The target was a B12-binding domain-containing protein.

Target sequence: MKPAEWAARHRSGPLDVVVTGLPSDAHTWNLIYIQLLLEDLGHKVVNLGSCVPEDEIVESCCKFQPDLLVVSSVNGHGFNDAQPLIGAIRSRWELTGLPAVIGGKLGVAGGGQKEADVLRRAGFDAVFQDGVDLTAFESYVGSLPREVER

Starting minibinder sequence: SEEIKLRIFLKVLKKLLENRLKISENEEQKRKIRKLIKQVQFLIDEFEKGGSEDQREKFIDFLDNLPELEKEEISESFQEELVDLFDFFLQ

Computed backbone of the complex, before any changes:
Amino acid sequence: MKPAEWAARHRSGPLDVVVTGLPSDAHTWNLIYIQLLLEDLGHKVVNLGSCVPEDEIVESCCKFQPDLLVVSSVNGHGFNDAQPLIGAIRSRWELTGLPAVIGGKLGVAGGGQKEADVLRRAGFDAVFQDGVDLTAFESYVGSLPREVER
Amino acid sequence: SEEIKLRIFLKVLKKLLENRLKISENEEQKRKIRKLIKQVQFLIDEFEKGGSEDQREKFIDFLDNLPELEKEEISESFQEELVDLFDFFLQ
């Protein structure tokens, strides 16, 4: 398939993405990294920053109505801190169907498959744990449906 | 791919230093941070031109300057963030 034919058949525009840290995580390098990656892929990013209270994350999602919520934490407490957040997100009718993913160093010893399964059952659509390879994340973002005429 | 990854690393580092500059109250620390930002920007520009073997030496030289920044009363949280960034990208 030639590049021009590919582009014509995949009429997708840029996503509006909210990127956020968790309330107890002061790290910012991970959020900046994700933002720069998404912007390089052509997407629009609102980066809420570090140490964002849960209710502020929820209200920002309601305000911005993003196509994707990306949560990142690298202080080792993300597994525990993210569960109440995703519960709050999924309890809001305004955010029904919002794609929500989480990545980073989510546990002190890293993350395992069981921890990822718990987070998916809590409401995250995907979990991207410790690692330098963001191919899976990029593939996930590229697979998201969107309307051409937005 | 490794060139793209290192380029992203340098841009993240530049942004972290810019954010630190904004909240610094120490004029000597500000001067050292500005010098580091210029060094990082120079490395960014060199990678965009197509890399050379000199890039690694200049990058190592930049890392050696970080201990001097630590002597200028930077916060422990900022130091830890820099270490995490380096470990993540330069493992």

Every structure and binding effect described here came from computational prediction, and none was measured.

The first mutant, F88L, scored below the starting design. In helix 4 of the binder, F88 had rested against the target's aromatic residues W29 and Y33 and reached its loop residues G131 and V132. Leucine kept the aromatic neighbours but lost the loop, which suggested that this position needed the reach of a ring as well as a hydrophobic surface. The starting design remained the parent sequence.

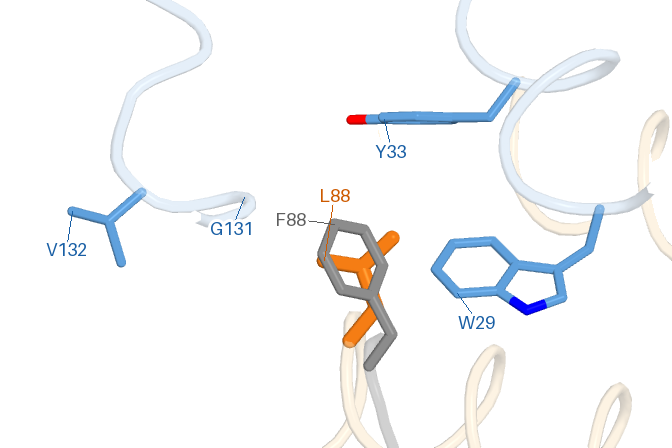
F88L with target residues W29, Y33, G131 and V132, with the old side chain in gray, the new one in orange and the target's residues in blue. The close-ups each come from a single predicted structure, whose polar contacts are dashed; the text follows the consensus of the predictions, so the two can differ.

K11R, in helix 1, ranked higher than the parent sequence. Lysine had only grazed the target's L36, whereas arginine formed a salt bridge with the target's D40. Both side chains are positively charged, so the gain probably came from geometry: arginine is longer, and its flat guanidinium group pairs well with a carboxylate. K11R was carried forward.

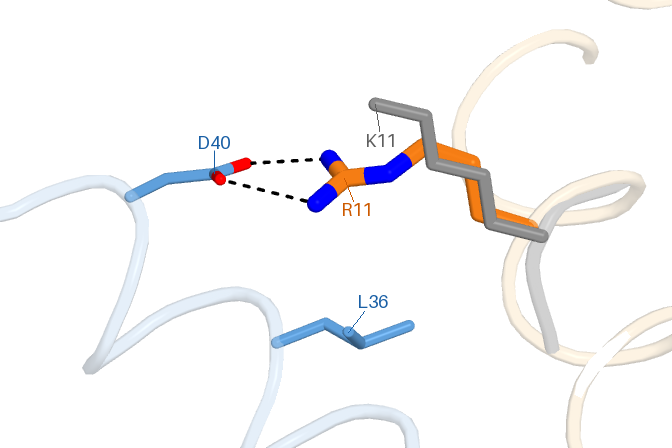
K11R with target residues L36 and D40.

R11Q/L16M/E81K/L85A was predicted to be very harmful. The mutant could not be placed reliably on the target, leaving only the old contacts to reason from. In the parent sequence, R11 had paired with target D40, L16 had touched target T28, W29 and I32, and L85 had leaned on target W29. Binder E81 had nestled against target H27, T28 and W29, hydrogen bonding to T28 and to the backbone of T28 and W29. Reversing that charge was a plausible cause, but no single substitution could be blamed.

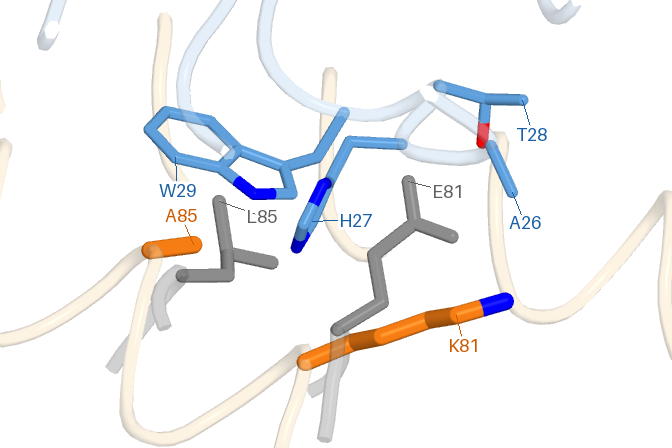
E81K and L85A with target residues A26, H27, T28 and W29.

L13M ranked lower than the parent sequence and was dropped. Neither leucine nor methionine at this helix 1 position made lasting contact with the target, so the contacts did not explain the loss.

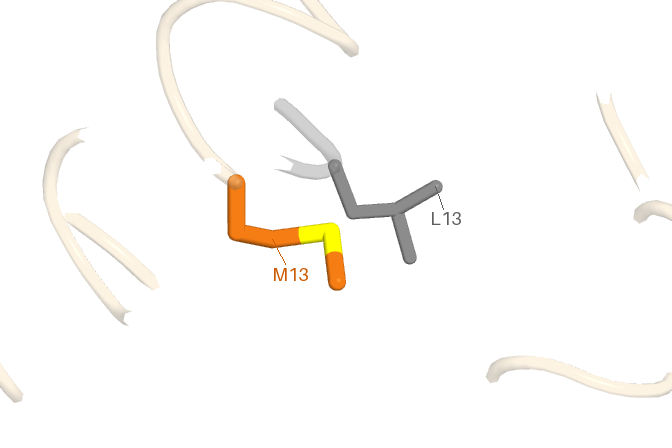
L13M, with no target residue near enough to be drawn.

F88Y was predicted to be harmless, scoring about level with the parent sequence. Tyrosine lay against the target's W29, Y33 and G131, just as phenylalanine did in the model of the parent sequence. The shared six-membered ring apparently did the work, and the added hydroxyl brought no evident benefit. F88 was retained.

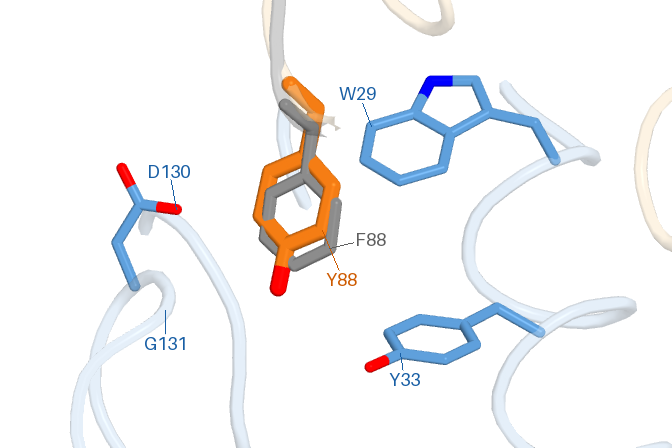
F88Y with target residues W29, Y33, D130 and G131.

The mutant V12I/L16M/E81N/D84Y scored far below the parent sequence, and its model gave no trustworthy binding arrangement. All the replaced binder residues had touched the target's W29, with V12 and L16 approaching from helix 1 and E81 and D84 from helix 4. The acidic pair had also supplied hydrogen bonds, E81 to target T28 and W29, and D84 to target H27. The mutant may therefore have disturbed both packing and polar anchoring around the tryptophan, although those effects could not be separated.

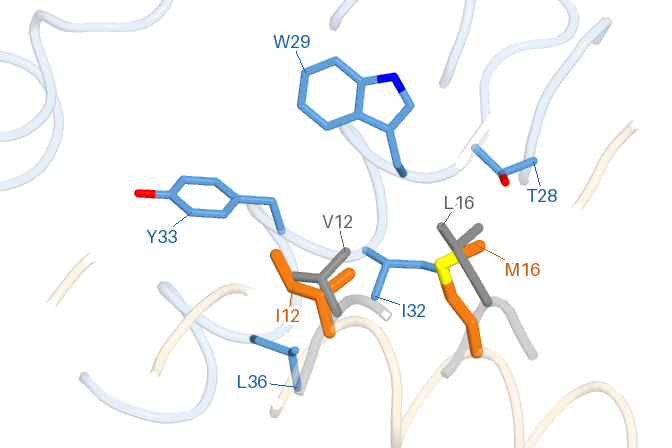
V12I and L16M with target residues T28, W29, I32, Y33 and L36.

N65D, in helix 3, left the ranking essentially unchanged. Neither the amide nor the acid engaged the target consistently, and the extra negative charge seemed to matter little there. The parent sequence kept N65.

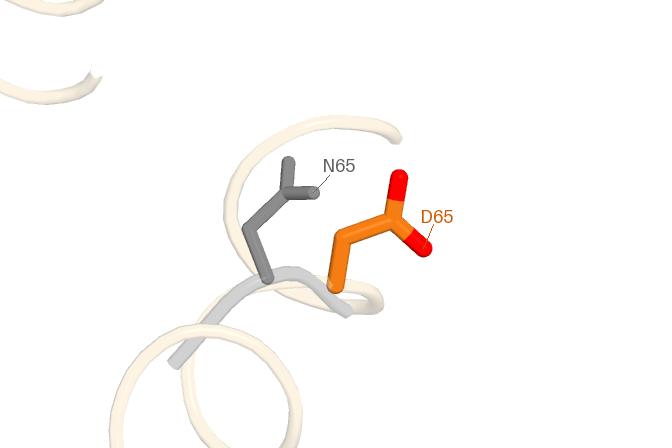
N65D, with no target residue close enough to be shown.

With F88W, the binder ranked lower than the parent sequence. Tryptophan still met the target's W29 and Y33 but lost its G131, and the neighbouring binder residue F89 came away from target Y33. The bulkier ring system may have been too large to settle into the same space. Across the substitutions at position 88, a single six-membered ring seemed the best fit: phenylalanine and tyrosine reached target G131, while leucine and tryptophan did not.

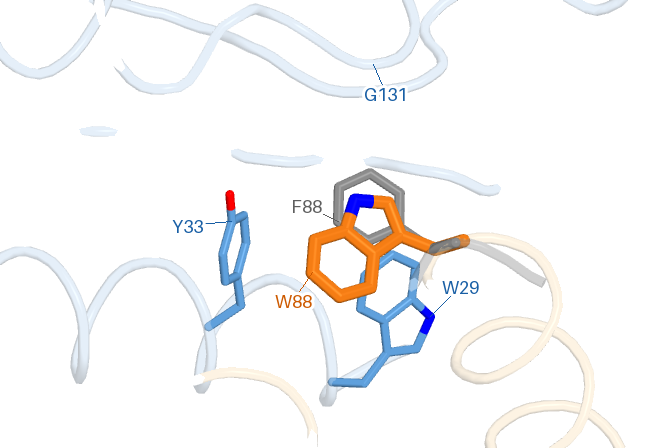
F88W with target residues W29, Y33 and G131.

K15F/L16K/E81W/F89K ranked far lower than the parent sequence, and no dependable complex emerged. Binder K15 and L16 had covered target I32, L16 had also met target T28 and W29, and F89 had rested on target Y33. Lysines at 16 and 89 put charges where nonpolar side chains had been packed, which is generally costly, and tryptophan at 81 removed a hydrogen-bonding carboxylate. Any of these changes, or the new ring at 15, could have contributed.

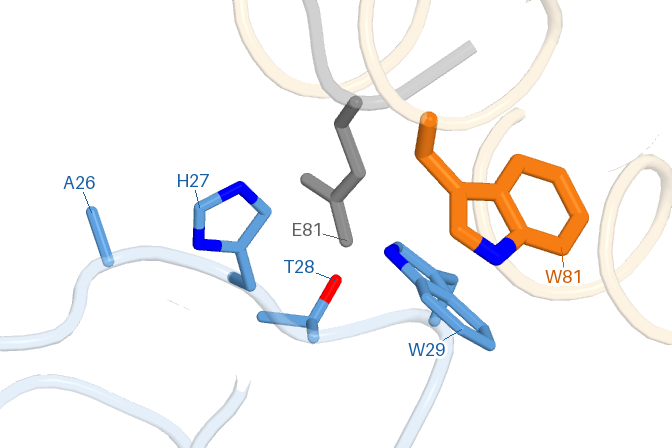
E81W, laid onto the pose of the parent sequence, with target residues A26, H27, T28 and W29.

The single substitution V12F was predicted to be severely harmful. In helix 1, valine had fitted among the target's W29, I32 and Y33, and with phenylalanine the binder no longer found a convincing position on the target. Since both residues are hydrophobic, size and shape were the likely problem. A space that suited a compact, branched side chain probably had no room for a ring.

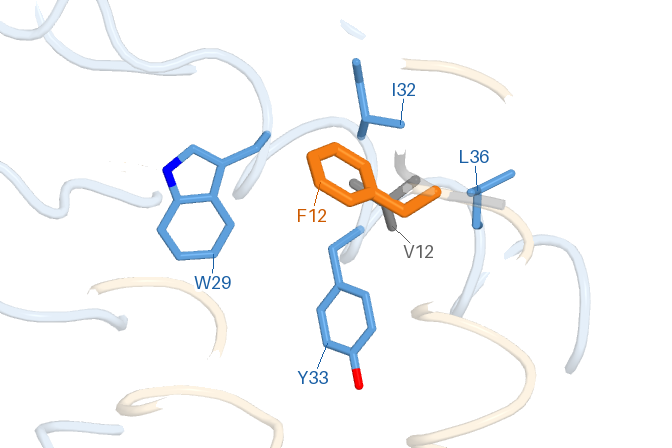
V12F with target residues W29, I32, Y33 and L36.

On its own, E81N scored far below the parent sequence. Glutamate had lain along the target's H27, T28 and W29, where a loop runs into a helix, and had hydrogen bonded to T28 and to the backbone of T28 and W29. Asparagine lost those bonds and only touched W29. Backbone NH groups at the start of a helix often lack partners and welcome a negative charge, so a shorter, neutral amide was probably a poor replacement. This substitution might also have been enough to account for the result with V12I/L16M/E81N/D84Y, though that did not clear its companions.

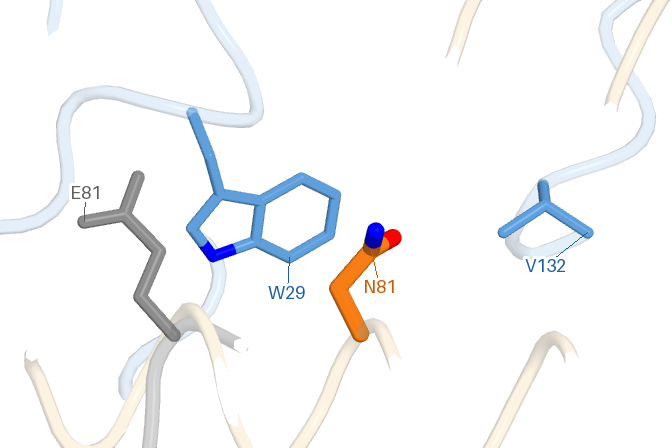
E81N, with the parent binder laid onto the mutant's pose, beside target residues W29 and V132.

L16V was predicted to be harmful. Leucine in helix 1 had spanned the target's T28, W29 and I32, but the shorter valine reached only W29. Binder D84 gained packing against target H27, which evidently did not make up the difference. Position 16 appeared to need more reach than position 12, where valine served well, and L16 stayed.

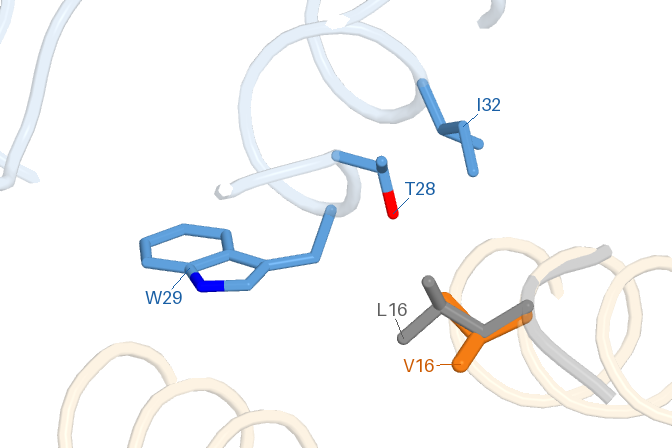
L16V with target residues T28, W29 and I32.

I8Y scored far above the parent sequence. Isoleucine in helix 1 had touched only the target's Y33. Tyrosine kept that contact, extended across target L36 and L37, and hydrogen bonded to target D40. Both parts of the side chain seemed suited to the site, with the ring covering a hydrophobic stretch of helix and the hydroxyl meeting the acid at its edge, although their separate contributions were not tested. I8Y joined K11R in the parent sequence.

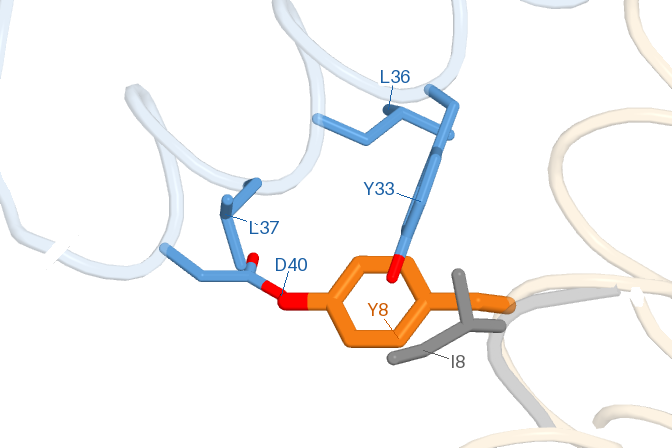
I8Y with target residues Y33, L36, L37 and D40.

F59L ranked about the same as the new parent sequence. This helix 3 position had no persistent contact with the target before or after the substitution, consistent with the neutral result. F59 was kept.

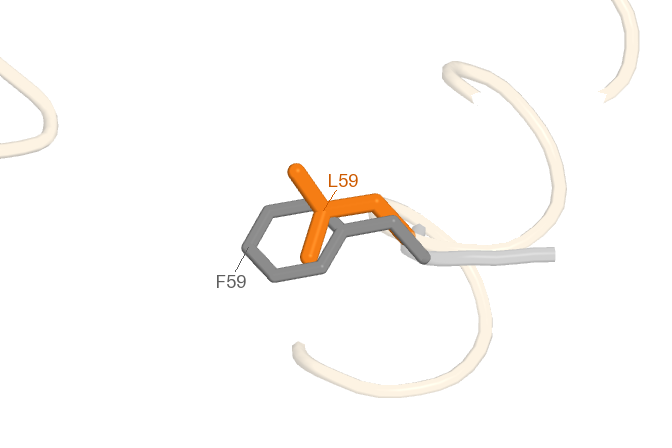
F59L, with no target residue within drawing distance.

K15R/S77D/E80D/E81D was predicted to be helpful. Arginine at 15 lay on target I32, as lysine had. In helix 4, S77 and E80 had made no sustained contact, whereas D77 settled against target A26 and D80 just brushed target H27. Binder D81 preserved glutamate's packing and its hydrogen bonds to target T28 and W29, and binder D84 gained packing against target H27.

Aspartate is about the size of asparagine, so the contrast with E81N suggested that the carboxylate mattered more than length at position 81. The surrounding sequence differed, however, and the improvement could not be assigned to any one substitution. All four entered the parent sequence.

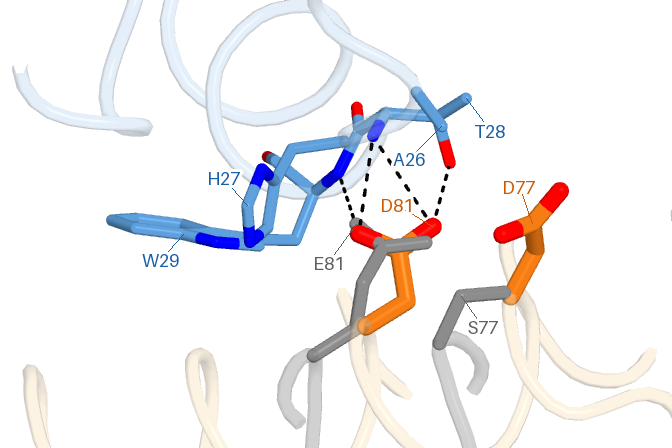
E81D and S77D with target residues A26, H27, T28 and W29.

R11Y/R15S/N19V/F89Y ranked far lower than that parent sequence. Tyrosine at 11 gave up the salt bridge to target D40 and merely skimmed target L36, while serine at 15 still touched target I32. Valine at 19 lost asparagine's faint contact with the same isoleucine. Tyrosine at 89 no longer held against target W29 and Y33 as phenylalanine had, and binder D81 lost its packing against target T28. The missing salt bridge and aromatic contacts were the likeliest causes, but their shares remained unknown.

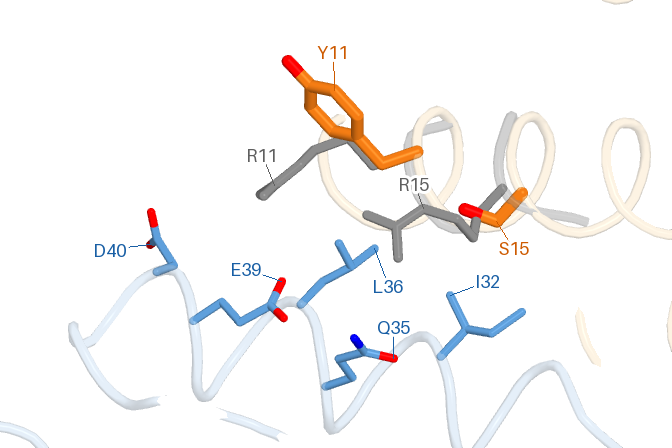
R15S and R11Y with target residues I32, Q35, L36, E39 and D40.

R15L/L16F/D77A/F89V scored far below the parent sequence, and its placement on the target was too uncertain to interpret. Before the substitutions, R15 had contacted target I32, L16 target W29 and I32, D77 target A26, and F89 target W29 and Y33. Crowding at 16 and lost aromatic surface at 89 were possible explanations, though neither was isolated. Every new side chain was nonpolar, so hydrophobic character alone appeared insufficient even on this largely hydrophobic patch.

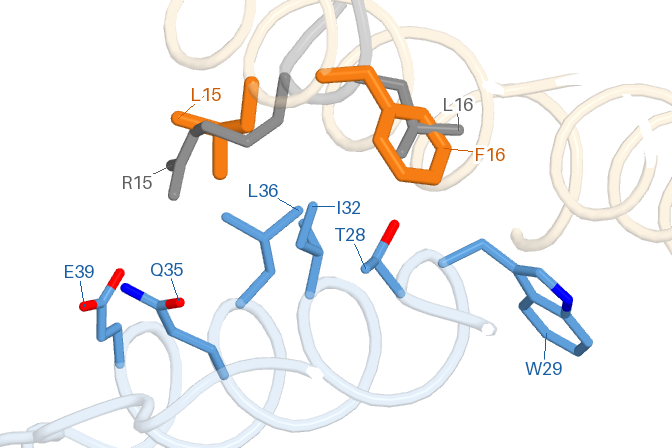
L16F and R15L with target residues T28, W29, I32, Q35, L36 and E39.

The best design overall was therefore the parent sequence carrying I8Y/K11R/K15R/S77D/E80D/E81D. It ranked far higher than the starting design, and its interface was predicted with confidence.

Final sequence: SEEIKLRYFLRVLKRLLENRLKISENEEQKRKIRKLIKQVQFLIDEFEKGGSEDQREKFIDFLDNLPELEKEEISEDFQDDLVDLFDFFLQ

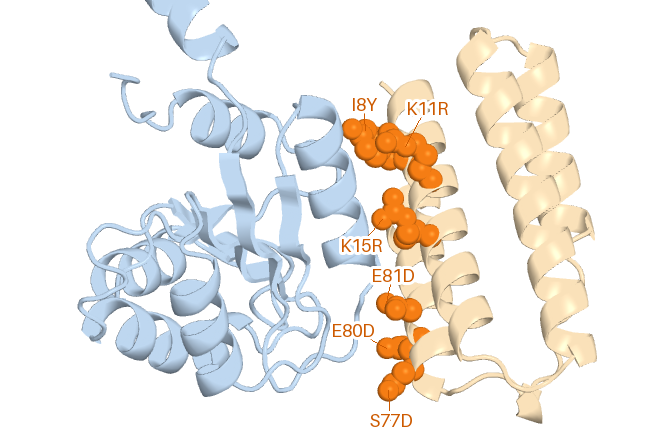
The whole final complex, with the target in pale blue, the binder in pale orange and the side chains that differ from the start as orange spheres.

Taken together, the predictions favored a binder whose helices 1 and 4 enclosed the target's W29, I32 and Y33 with closely fitted nonpolar side chains. On the binder, that meant a compact valine at 12, the longer leucine at 16, and phenylalanine or tyrosine at 88. Binder L85, F89 and a lysine or arginine at 15 completed this surface, although those positions were only changed in combination with others.

The predictions also favored polar anchors at either end of the patch. Toward target D40, the preferred binder residues were an arginine at 11 for the salt bridge and a tyrosine at 8, which added a hydrogen bond while covering target Y33, L36 and L37. At the other end, binder position 81 called for a carboxylate, from aspartate or glutamate, to meet the backbone of target T28 and W29. Binder D84 and D77 accompanied it against target H27 and A26, respectively.

The changes to avoid, by these predictions, were a bulky ring at binder position 12, a shorter side chain at 16, leucine or tryptophan at 88, and loss of the acid at 81. Replacing several interface residues at once with chemically different ones was also disfavored. Away from the interface, the substitutions tried at 59 and 65 offered no predicted gain, and methionine at 13 was predicted to be harmful.